Designing a minibinder against an LXG domain-containing protein

The target is an LXG domain-containing protein from Eubacteriales, possibly just one domain of it: MSDIIIVDEEFKAVVEQIKTEGKETDEAVQKLIDVFTRITEEVAVEGSVAENFKLLLEELSSLKGQFTDIYSEAGTVVAEFIEAIDKVDDFLY

The starting minibinder is: MSLKELIDLVIDALEKAADDPGKFNVARLSSLIDVLKERREEASSPTAQKLLSIIIAGLEILKRFKEERSS

Backbone model:
Amino acid sequence: MSDIIIVDEEFKAVVEQIKTEGKETDEAVQKLIDVFTRITEEVAVEGSVAENFKLLLEELSSLKGQFTDIYSEAGTVVAEFIEAIDKVDDFLY
Amino acid sequence: MSLKELIDLVIDALEKAADDPGKFNVARLSSLIDVLKERREEASSPTAQKLLSIIIAGLEILKRFKEERSS
């Protein structure tokens, strides 16, 4: 356990960065929704253009939270990989 | 460039267009769409590909809107 602490700390930092990037990407998705909404209101889009933006915003809203989930799963896979390496090292050394 | 950085680039461009629609034009929209399409081909995640497709669709709608008003 402690013999891999230096490697573990580097991998733990990568895991946390992956999770942070997922959260920040979802925050950027929310900002994107807000900007598209503002454009539809301030540029006074009407008719089929306004309807198309409404549909686009509904699709975009369906992605909210998905990057946090995907990046958290990726971080979990990395953490599981580190644990597997630790177990192999214990067996071989 | 990360996906977040691409999204931030789009947000910045759209905010400038919202603040001063005359400064944002079809040529800039086309350039941004082209960059996003290229990055969509490079994306490894189906969710990232879907997000980029949605962003591209929104920019293409704005481009068509600007073209119709210019004619």

All structures and binding changes described here are a computer's predictions, not experimental observations.

1. What does p.Ala48Gly/p.Ile55Pro do to the starting design? In the binder's third helix, Ala48 grazes target Phe67 and Ile55 rests on target Leu32. The pair is predicted to diminish binding, and the starting design remains the running best. The mutant cannot be placed reliably on the target. Glycine loosens helices and proline breaks their backbone hydrogen bonding, so either could unsettle this one.

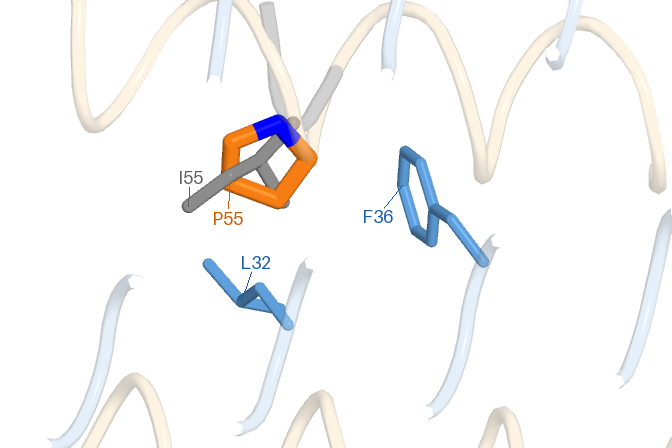
Binder p.Ile55Pro is shown near target Leu32 and Phe36, with the old side chain gray, the new one orange and the target's residues blue. Dashes in these pictures mark polar contacts in a single prediction; the text goes by what most predictions agree on, which may be fewer bonds.

2. How does p.Lys4Arg/p.Ala17Phe fare? Both sit in the binder's first helix, where Lys4 lies against target Glu24 and Ala17 has no consistent partner. Computed binding goes up sharply, making this the running best. Arg4 forms a salt bridge with target Glu24 and also reaches Thr25, while Phe17 meets target Val43. Elsewhere, binder Pro21 joins it at Val43, and binder Thr47 hydrogen-bonds to target Gln66. Charge pairing and extra hydrophobic burial may both contribute.

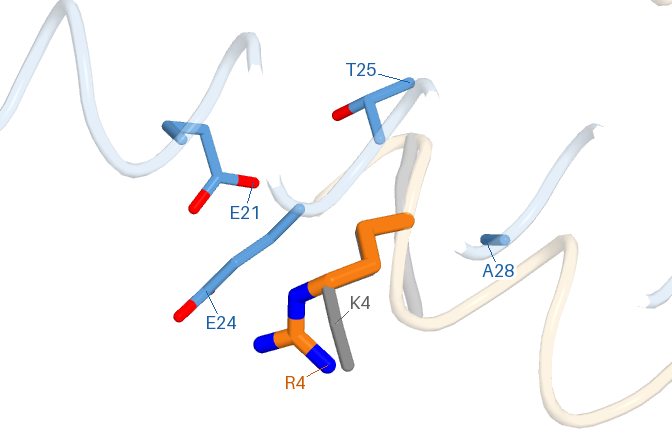
Binder p.Lys4Arg is shown near target Glu21, Glu24, Thr25 and Ala28.

3. What happens with p.Leu3Trp/p.Glu15Tyr? In the first helix, binder Leu3 touches target Phe67 and binder Glu15 touches target Val35. These mutations are predicted to be harmful and are dropped. Tyr15 keeps Val35, but Trp3 trades Phe67 for target Thr25. Binder Ile7 loses target Ala28 and Leu32, and binder Thr47 loses its hydrogen bond, suggesting that the added bulk shifts the helix.

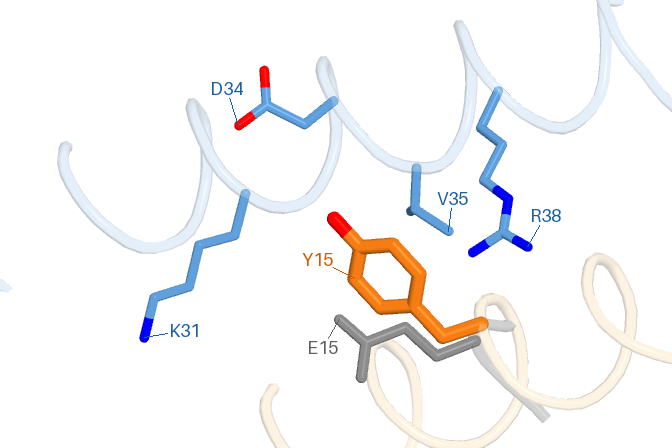
Binder p.Glu15Tyr is shown near target Lys31, Asp34, Val35 and Arg38.

4. What about p.Gln49Lys/p.Ile54Leu, in the third helix? Binder Gln49 has no regular contact, while binder Ile54 lies across target Leu56, Glu59 and Leu60. Computed binding hardly moves, so the running best stands. Lys49 stays uninvolved, and Leu54, similarly sized and hydrophobic, keeps the same partners. A salt bridge appears between binder Lys50 and target Glu59 without evident net benefit.

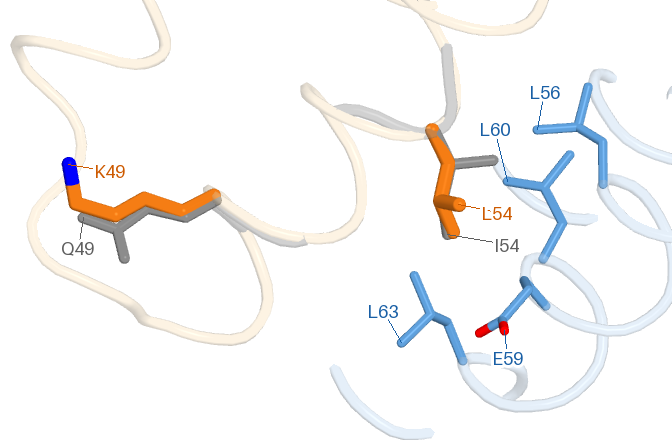
Binder p.Gln49Lys/p.Ile54Leu is shown with target Leu56, Glu59, Leu60 and Leu63.

5. How does the far end of that helix respond to p.Ile61Leu/p.Phe65His? Binder Ile61 contacts target Asn52 and Phe53, and binder Phe65 contacts target Val43. The pair is predicted to be harmless but no advance, and is set aside. Leu61 adds target Val49, while His65 moves to target Val45. Both mutations may be neutral, or a gain from one may offset a loss from the other.

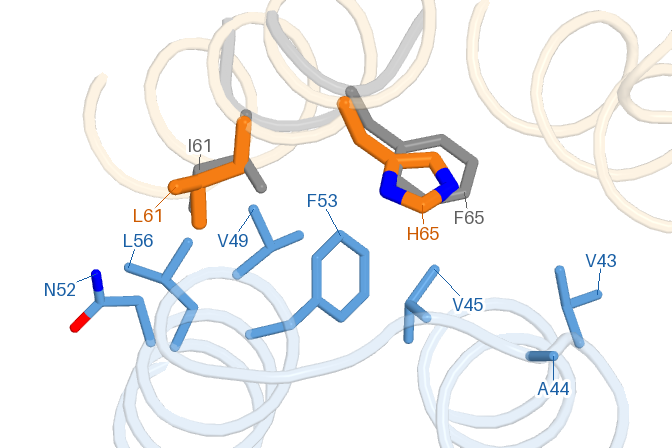
Binder p.Ile61Leu/p.Phe65His is shown with target Val43, Val45, Val49, Asn52 and Phe53.

6. What follows from p.Arg4Gln/p.Leu62Trp? Binder Arg4 pairs with target Glu24 and touches Thr25, while binder Leu62, in the third helix, sits against target Ile39 and Phe53. Computed binding goes down steeply, and both are discarded. No dependable arrangement of the complex emerges. Glutamine gives up the positive charge and tryptophan may overfill a leucine-sized space, but their effects cannot be separated.

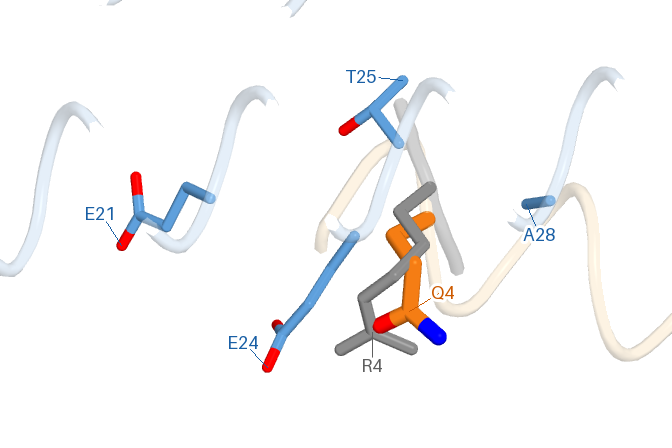
Binder p.Arg4Gln is shown near target Glu21, Glu24, Thr25 and Ala28.

7. Does p.Asp19His/p.Ile54Tyr change anything? Binder Asp19, in the first helix, forms a salt bridge with target Arg38, and binder Ile54 covers target Leu56, Glu59 and Leu60. Computed binding stays about level, and neither is kept. His19 and binder Ala18 both let go of Arg38. Tyr54 exchanges Leu56 for target Leu63 and hydrogen-bonds to Glu59, while binder Arg4 gains a salt bridge to target Glu21. Gains and losses may cancel.

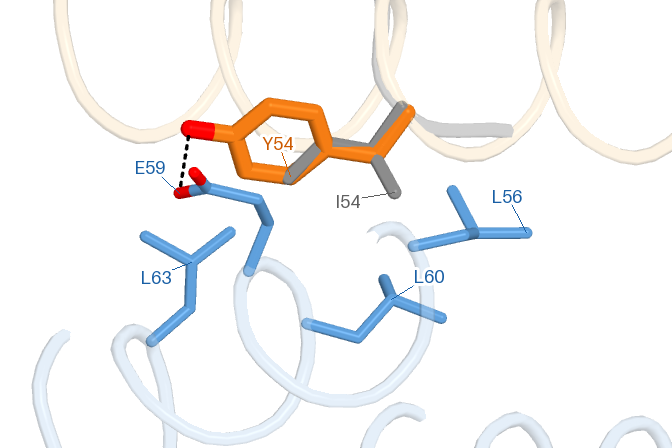
Binder p.Ile54Tyr is shown near target Leu56, Glu59, Leu60 and Leu63.

8. What is the effect of p.Arg4Lys/p.Phe65Tyr? Binder Arg4 meets target Thr25 and bridges to Glu24, and binder Phe65 leans on target Val43. The mutations are predicted to be roughly neutral, leaving the running best in place. Lys4 keeps both neighbors without the salt bridge, Tyr65 only brushes target Glu46 and Val49, and binder Glu68 comes near the like-charged Glu46. That this costs so little hints that Arg4's salt bridge alone does not explain trial 2.

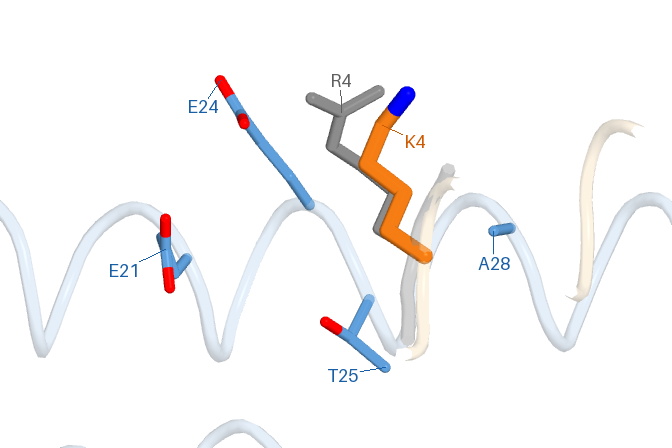
Binder p.Arg4Lys is shown near target Glu21, Glu24, Thr25 and Ala28.

9. How does the first helix take p.Leu3Asp/p.Ile11Leu? Binder Leu3 rests against target Phe67, and binder Ile11 against target Lys31 and Leu32. The combination is predicted to diminish binding and is not retained. Leu11 keeps its partners, but Asp3 finds none. Binder Arg4 slips from target Glu24 toward the positively charged Lys31, while binder Ile7 and Pro21 lose target Leu32 and Val43, respectively. As in trial 3, losing leucine's hydrophobic fit against Phe67 may unseat the helix.

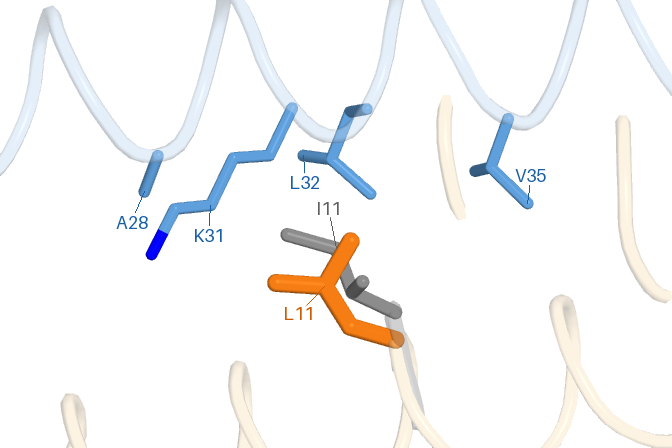
Binder p.Ile11Leu is shown near target Ala28, Lys31, Leu32 and Val35.

10. What comes of p.Ile11Val/p.Ile61Leu? Binder Ile11 touches target Lys31 and Leu32, while binder Ile61 touches target Asn52 and Phe53. Together they are predicted to boost binding, and the design becomes the running best. The smaller Val11 holds the same partners, and Leu61 extends to target Leu56. These small changes in hydrophobic shape may let the helices settle more closely. Leu61 brought no net gain alongside His65 in trial 5, but neither trial isolates it.

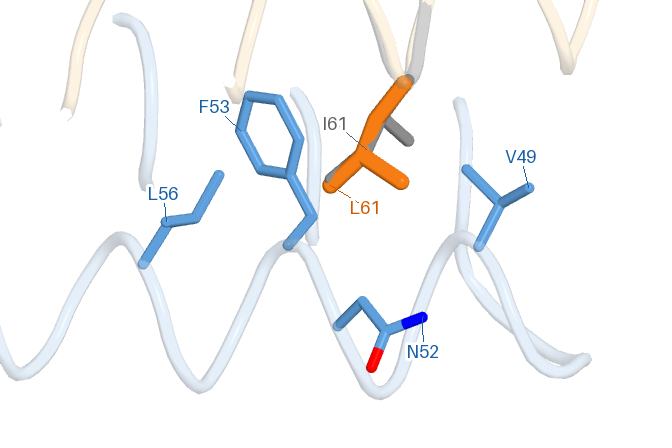
Binder p.Ile61Leu is shown near target Val49, Asn52, Phe53 and Leu56.

11. Where does p.Ala18Gln/p.Phe65Met lead? Binder Ala18, in the first helix, abuts target Arg38, and binder Phe65 now spans target Val43, Ala44 and Val49. Computed binding goes down, so the running best is unchanged. Gln18 hydrogen-bonds to target Arg38 and Glu42 and touches Ile39, while binder Glu15 replaces Asp19 as Arg38's salt-bridge partner. Met65 only skims Val43 and Val49. The new polar bonds may not repay the loss of a ring at position 65.

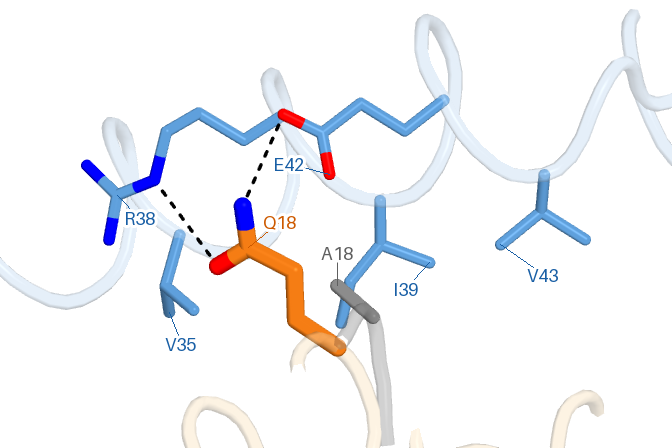
Binder p.Ala18Gln is shown near target Arg38, Ile39 and Glu42.

12. What does p.Ala13Asn/p.Ile54Leu bring? Binder Ala13, in the first helix, makes no lasting target contact, and binder Ile54 meets target Leu56, Glu59 and Leu60. The pair is predicted to leave binding much as it is, and is not adopted. Asn13 remains outside the interface and Leu54 preserves its partners. Binder Phe17 picks up target Ile39 as binder Ala57 releases Leu56. As in trial 4, leucine seems a workable substitute at position 54.

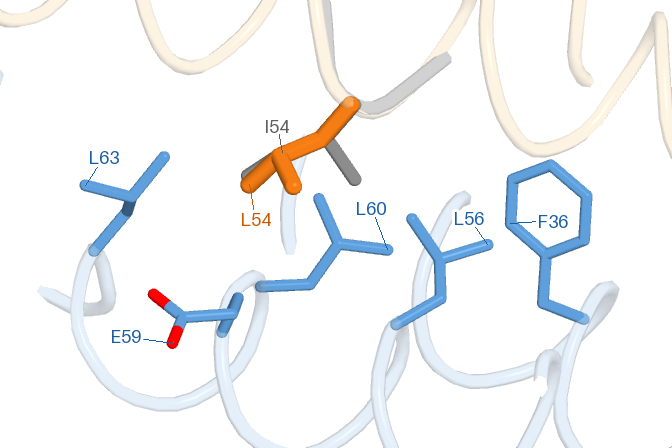
Binder p.Ile54Leu is shown near target Leu56, Glu59, Leu60 and Leu63.

13. And p.Ile7Phe/p.Ile54Lys? Binder Ile7, in the first helix, nestles against target Ala28 and Leu32, while binder Ile54 lies over target Leu56, Glu59 and Leu60. This pair is predicted to be very harmful and is rejected. Phe7 adds target Thr25 and Val29, and Lys54 gains a salt bridge to Glu59 but loses Leu60. More contacts need not mean a better fit: the ring may crowd its site, and a charge may suit the leucine patch less than isoleucine, leucine or tyrosine does.

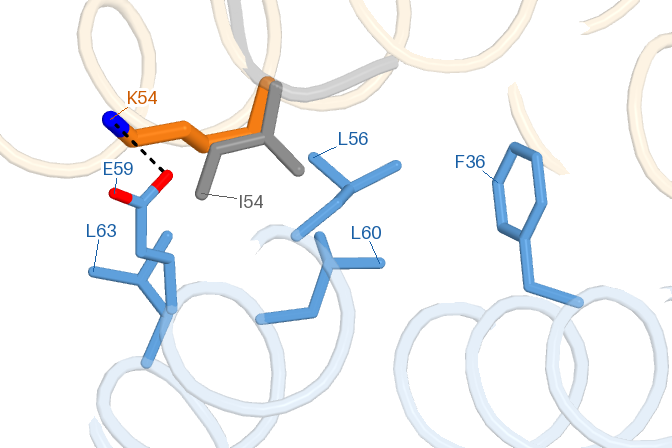
Binder p.Ile54Lys is shown near target Leu56, Glu59, Leu60 and Leu63.

14. How does p.Glu42Lys/p.Leu61Val compare with the running best? Binder Glu42, in the second helix, has no settled target partner, and binder Leu61 contacts target Asn52, Phe53 and Leu56. Computed binding is essentially unchanged, and the mutations go no further. Lys42 stays clear of the target, while Val61 swaps Leu56 for target Val49. Binder Leu62 loses target Ile39, and binder Phe65 shifts from target Val43 and Ala44 to Glu46. This region apparently tolerates some repacking around a small aliphatic side chain.

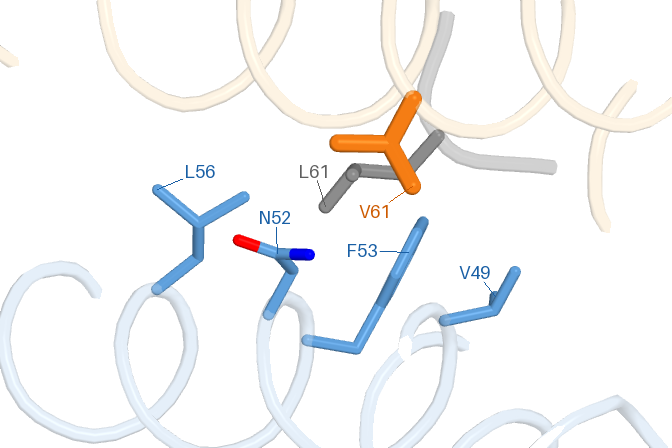
Binder p.Leu61Val is shown near target Val49, Asn52, Phe53 and Leu56.

15. What happens under p.Leu14Phe/p.Leu51Arg? Binder Leu14, in the first helix, fits among target Val35, Phe36 and Ile39, and binder Leu51, in the third, meets target Leu63 and Phe67. The mutations are predicted to diminish binding severely and are abandoned. The binder's placement becomes too uncertain to read contacts from. Arginine would bring a charge into a hydrophobic patch and phenylalanine may be too bulky, so either could be responsible.

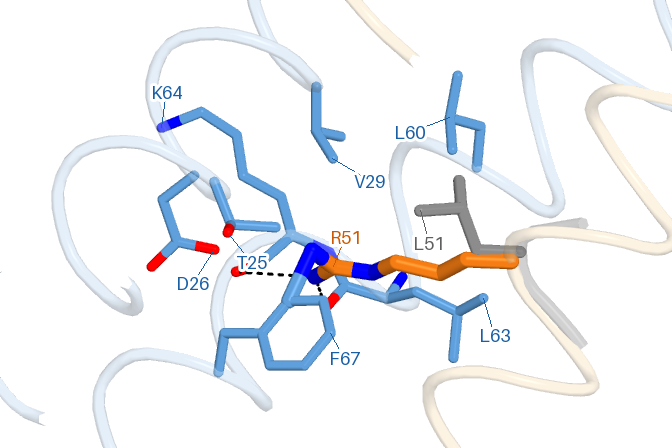
Binder p.Leu51Arg is shown near target Val29, Leu60, Leu63 and Phe67.

16. What is the result of p.Leu14Trp/p.Ser44Val? Binder Leu14 touches target Val35, Phe36 and Ile39, whereas binder Ser44, in a loop, has no consistent partner. Computed binding goes down, and the running best holds. Trp14 reaches on to target Phe53, but binder Leu62 loses Ile39, and Val44 stays out of contact. Taken with trial 15, this suggests that rings at position 14 crowd the interface, though neither is tested alone.

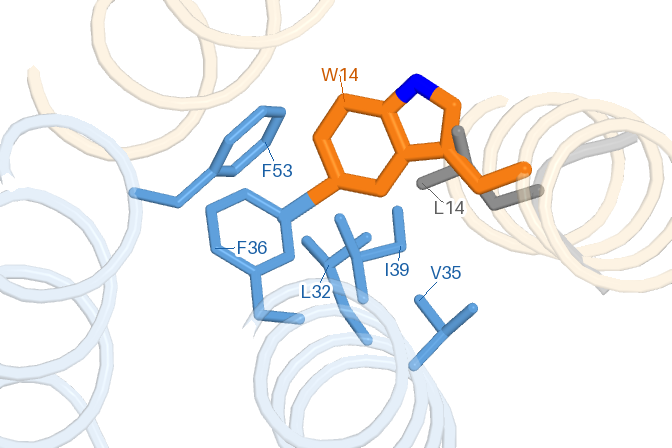
Binder p.Leu14Trp is shown near target Val35, Phe36, Ile39 and Phe53.

17. How does the third helix handle p.Ile55Val/p.Leu61Tyr? Binder Ile55 contacts target Leu32, and binder Leu61 contacts target Asn52, Phe53 and Leu56. The changes are predicted to be harmful and are left behind. Val55 still meets Leu32 and binder Phe17 gains target Ile39, but Tyr61 and binder Ala57 both lose Leu56. Since trial 14 tolerates position 61 leaving Leu56, tyrosine's bulk or a looser fit from Val55 is a likelier cause.

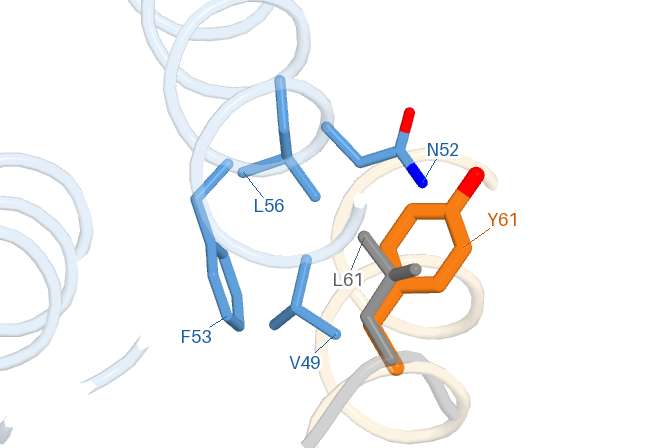
Binder p.Leu61Tyr is shown near target Val49, Asn52, Phe53 and Leu56.

18. What does p.Pro21Leu/p.Ala48Leu do? Binder Pro21, in a loop, touches target Val43, and binder Ala48 now sits against target Phe67. The pair is predicted to diminish binding and is not carried forward. Leu21 keeps Val43, but Leu48 only grazes Phe67. Binder Leu3 loses Phe67, and binder Arg4 loses target Thr25. The larger residue at 48 may displace its neighbors, or the loop may miss proline's rigidity.

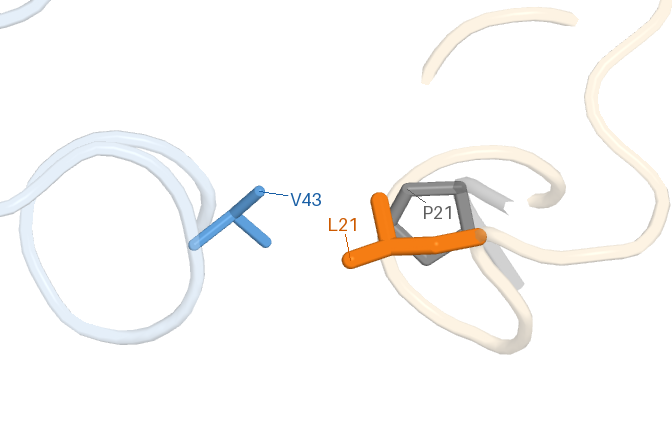
Binder p.Pro21Leu is shown near target Val43.

19. What about p.Asp8Glu/p.Ser45Met? Binder Asp8, in the first helix, lightly brushes target Ala28 and Lys31, while binder Ser45, in the loop before the third helix, has no regular partner. The pair is predicted to be helpful and becomes the running best. Glu8 remains peripheral, but Met45 settles against target Phe67, Ile70 and Tyr71. A flexible hydrophobic chain suits that largely aromatic patch and plausibly explains the gain, although it is not tested separately.

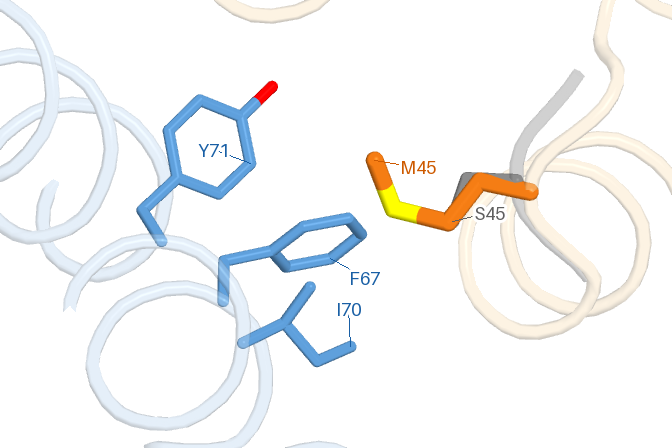
Binder p.Ser45Met is shown near target Phe67, Ile70 and Tyr71.

The best design overall carries p.Lys4Arg/p.Asp8Glu/p.Ile11Val/p.Ala17Phe/p.Ser45Met/p.Ile61Leu, from trials 2, 10 and 19. Its interface is modelled with confidence, and it is predicted to bind far better than the starting design.

Its sequence is: MSLRELIELVVDALEKFADDPGKFNVARLSSLIDVLKERREEASMPTAQKLLSIIIAGLELLKRFKEERSS

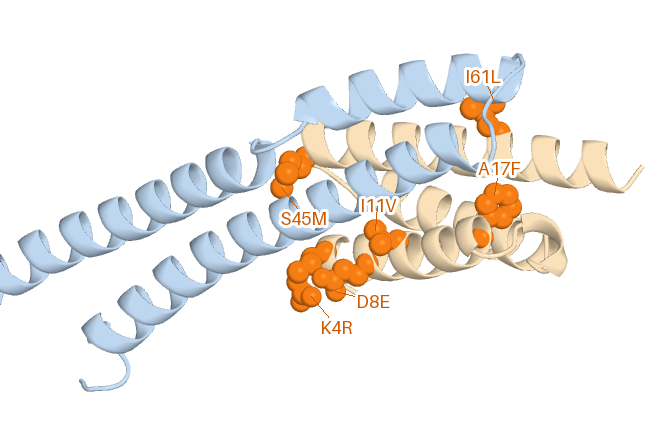
The whole final complex is shown with the target pale blue, the binder pale orange and the side chains that differ from the start as orange spheres.

What does this target want from a binder? The predictions favor medium-sized hydrophobic side chains along two helices. In the binder's first helix, Leu3 covers target Phe67, Ile7 and Val11 meet target Leu32, and Leu14 fits among target Val35, Phe36 and Ile39. In its third, Leu51 meets target Leu63 and Phe67, Ile55 meets target Leu32, and Leu61 and Leu62 flank target Phe53. Binder position 54 appears to accept isoleucine, leucine or tyrosine by target Leu60, and position 61 leucine, isoleucine or valine.

Toward the edges, the predictions favor methionine at binder position 45 against target Phe67, Ile70 and Tyr71, a ring at 65, and Phe17 and Pro21 retained near target Val43. Arginine or lysine suits binder position 4, facing target Glu24. Binder Asp19 pairs with target Arg38, though extra polar bonds do not reliably raise computed binding.

The predictions disfavor designs with large rings at binder positions 3, 7, 14, 61 or 62, charges at 3, 51 or 54, glycine or proline within the third helix, or extra bulk at 48. Because every trial changes two residues, these preferences are inferences from pairs of mutations.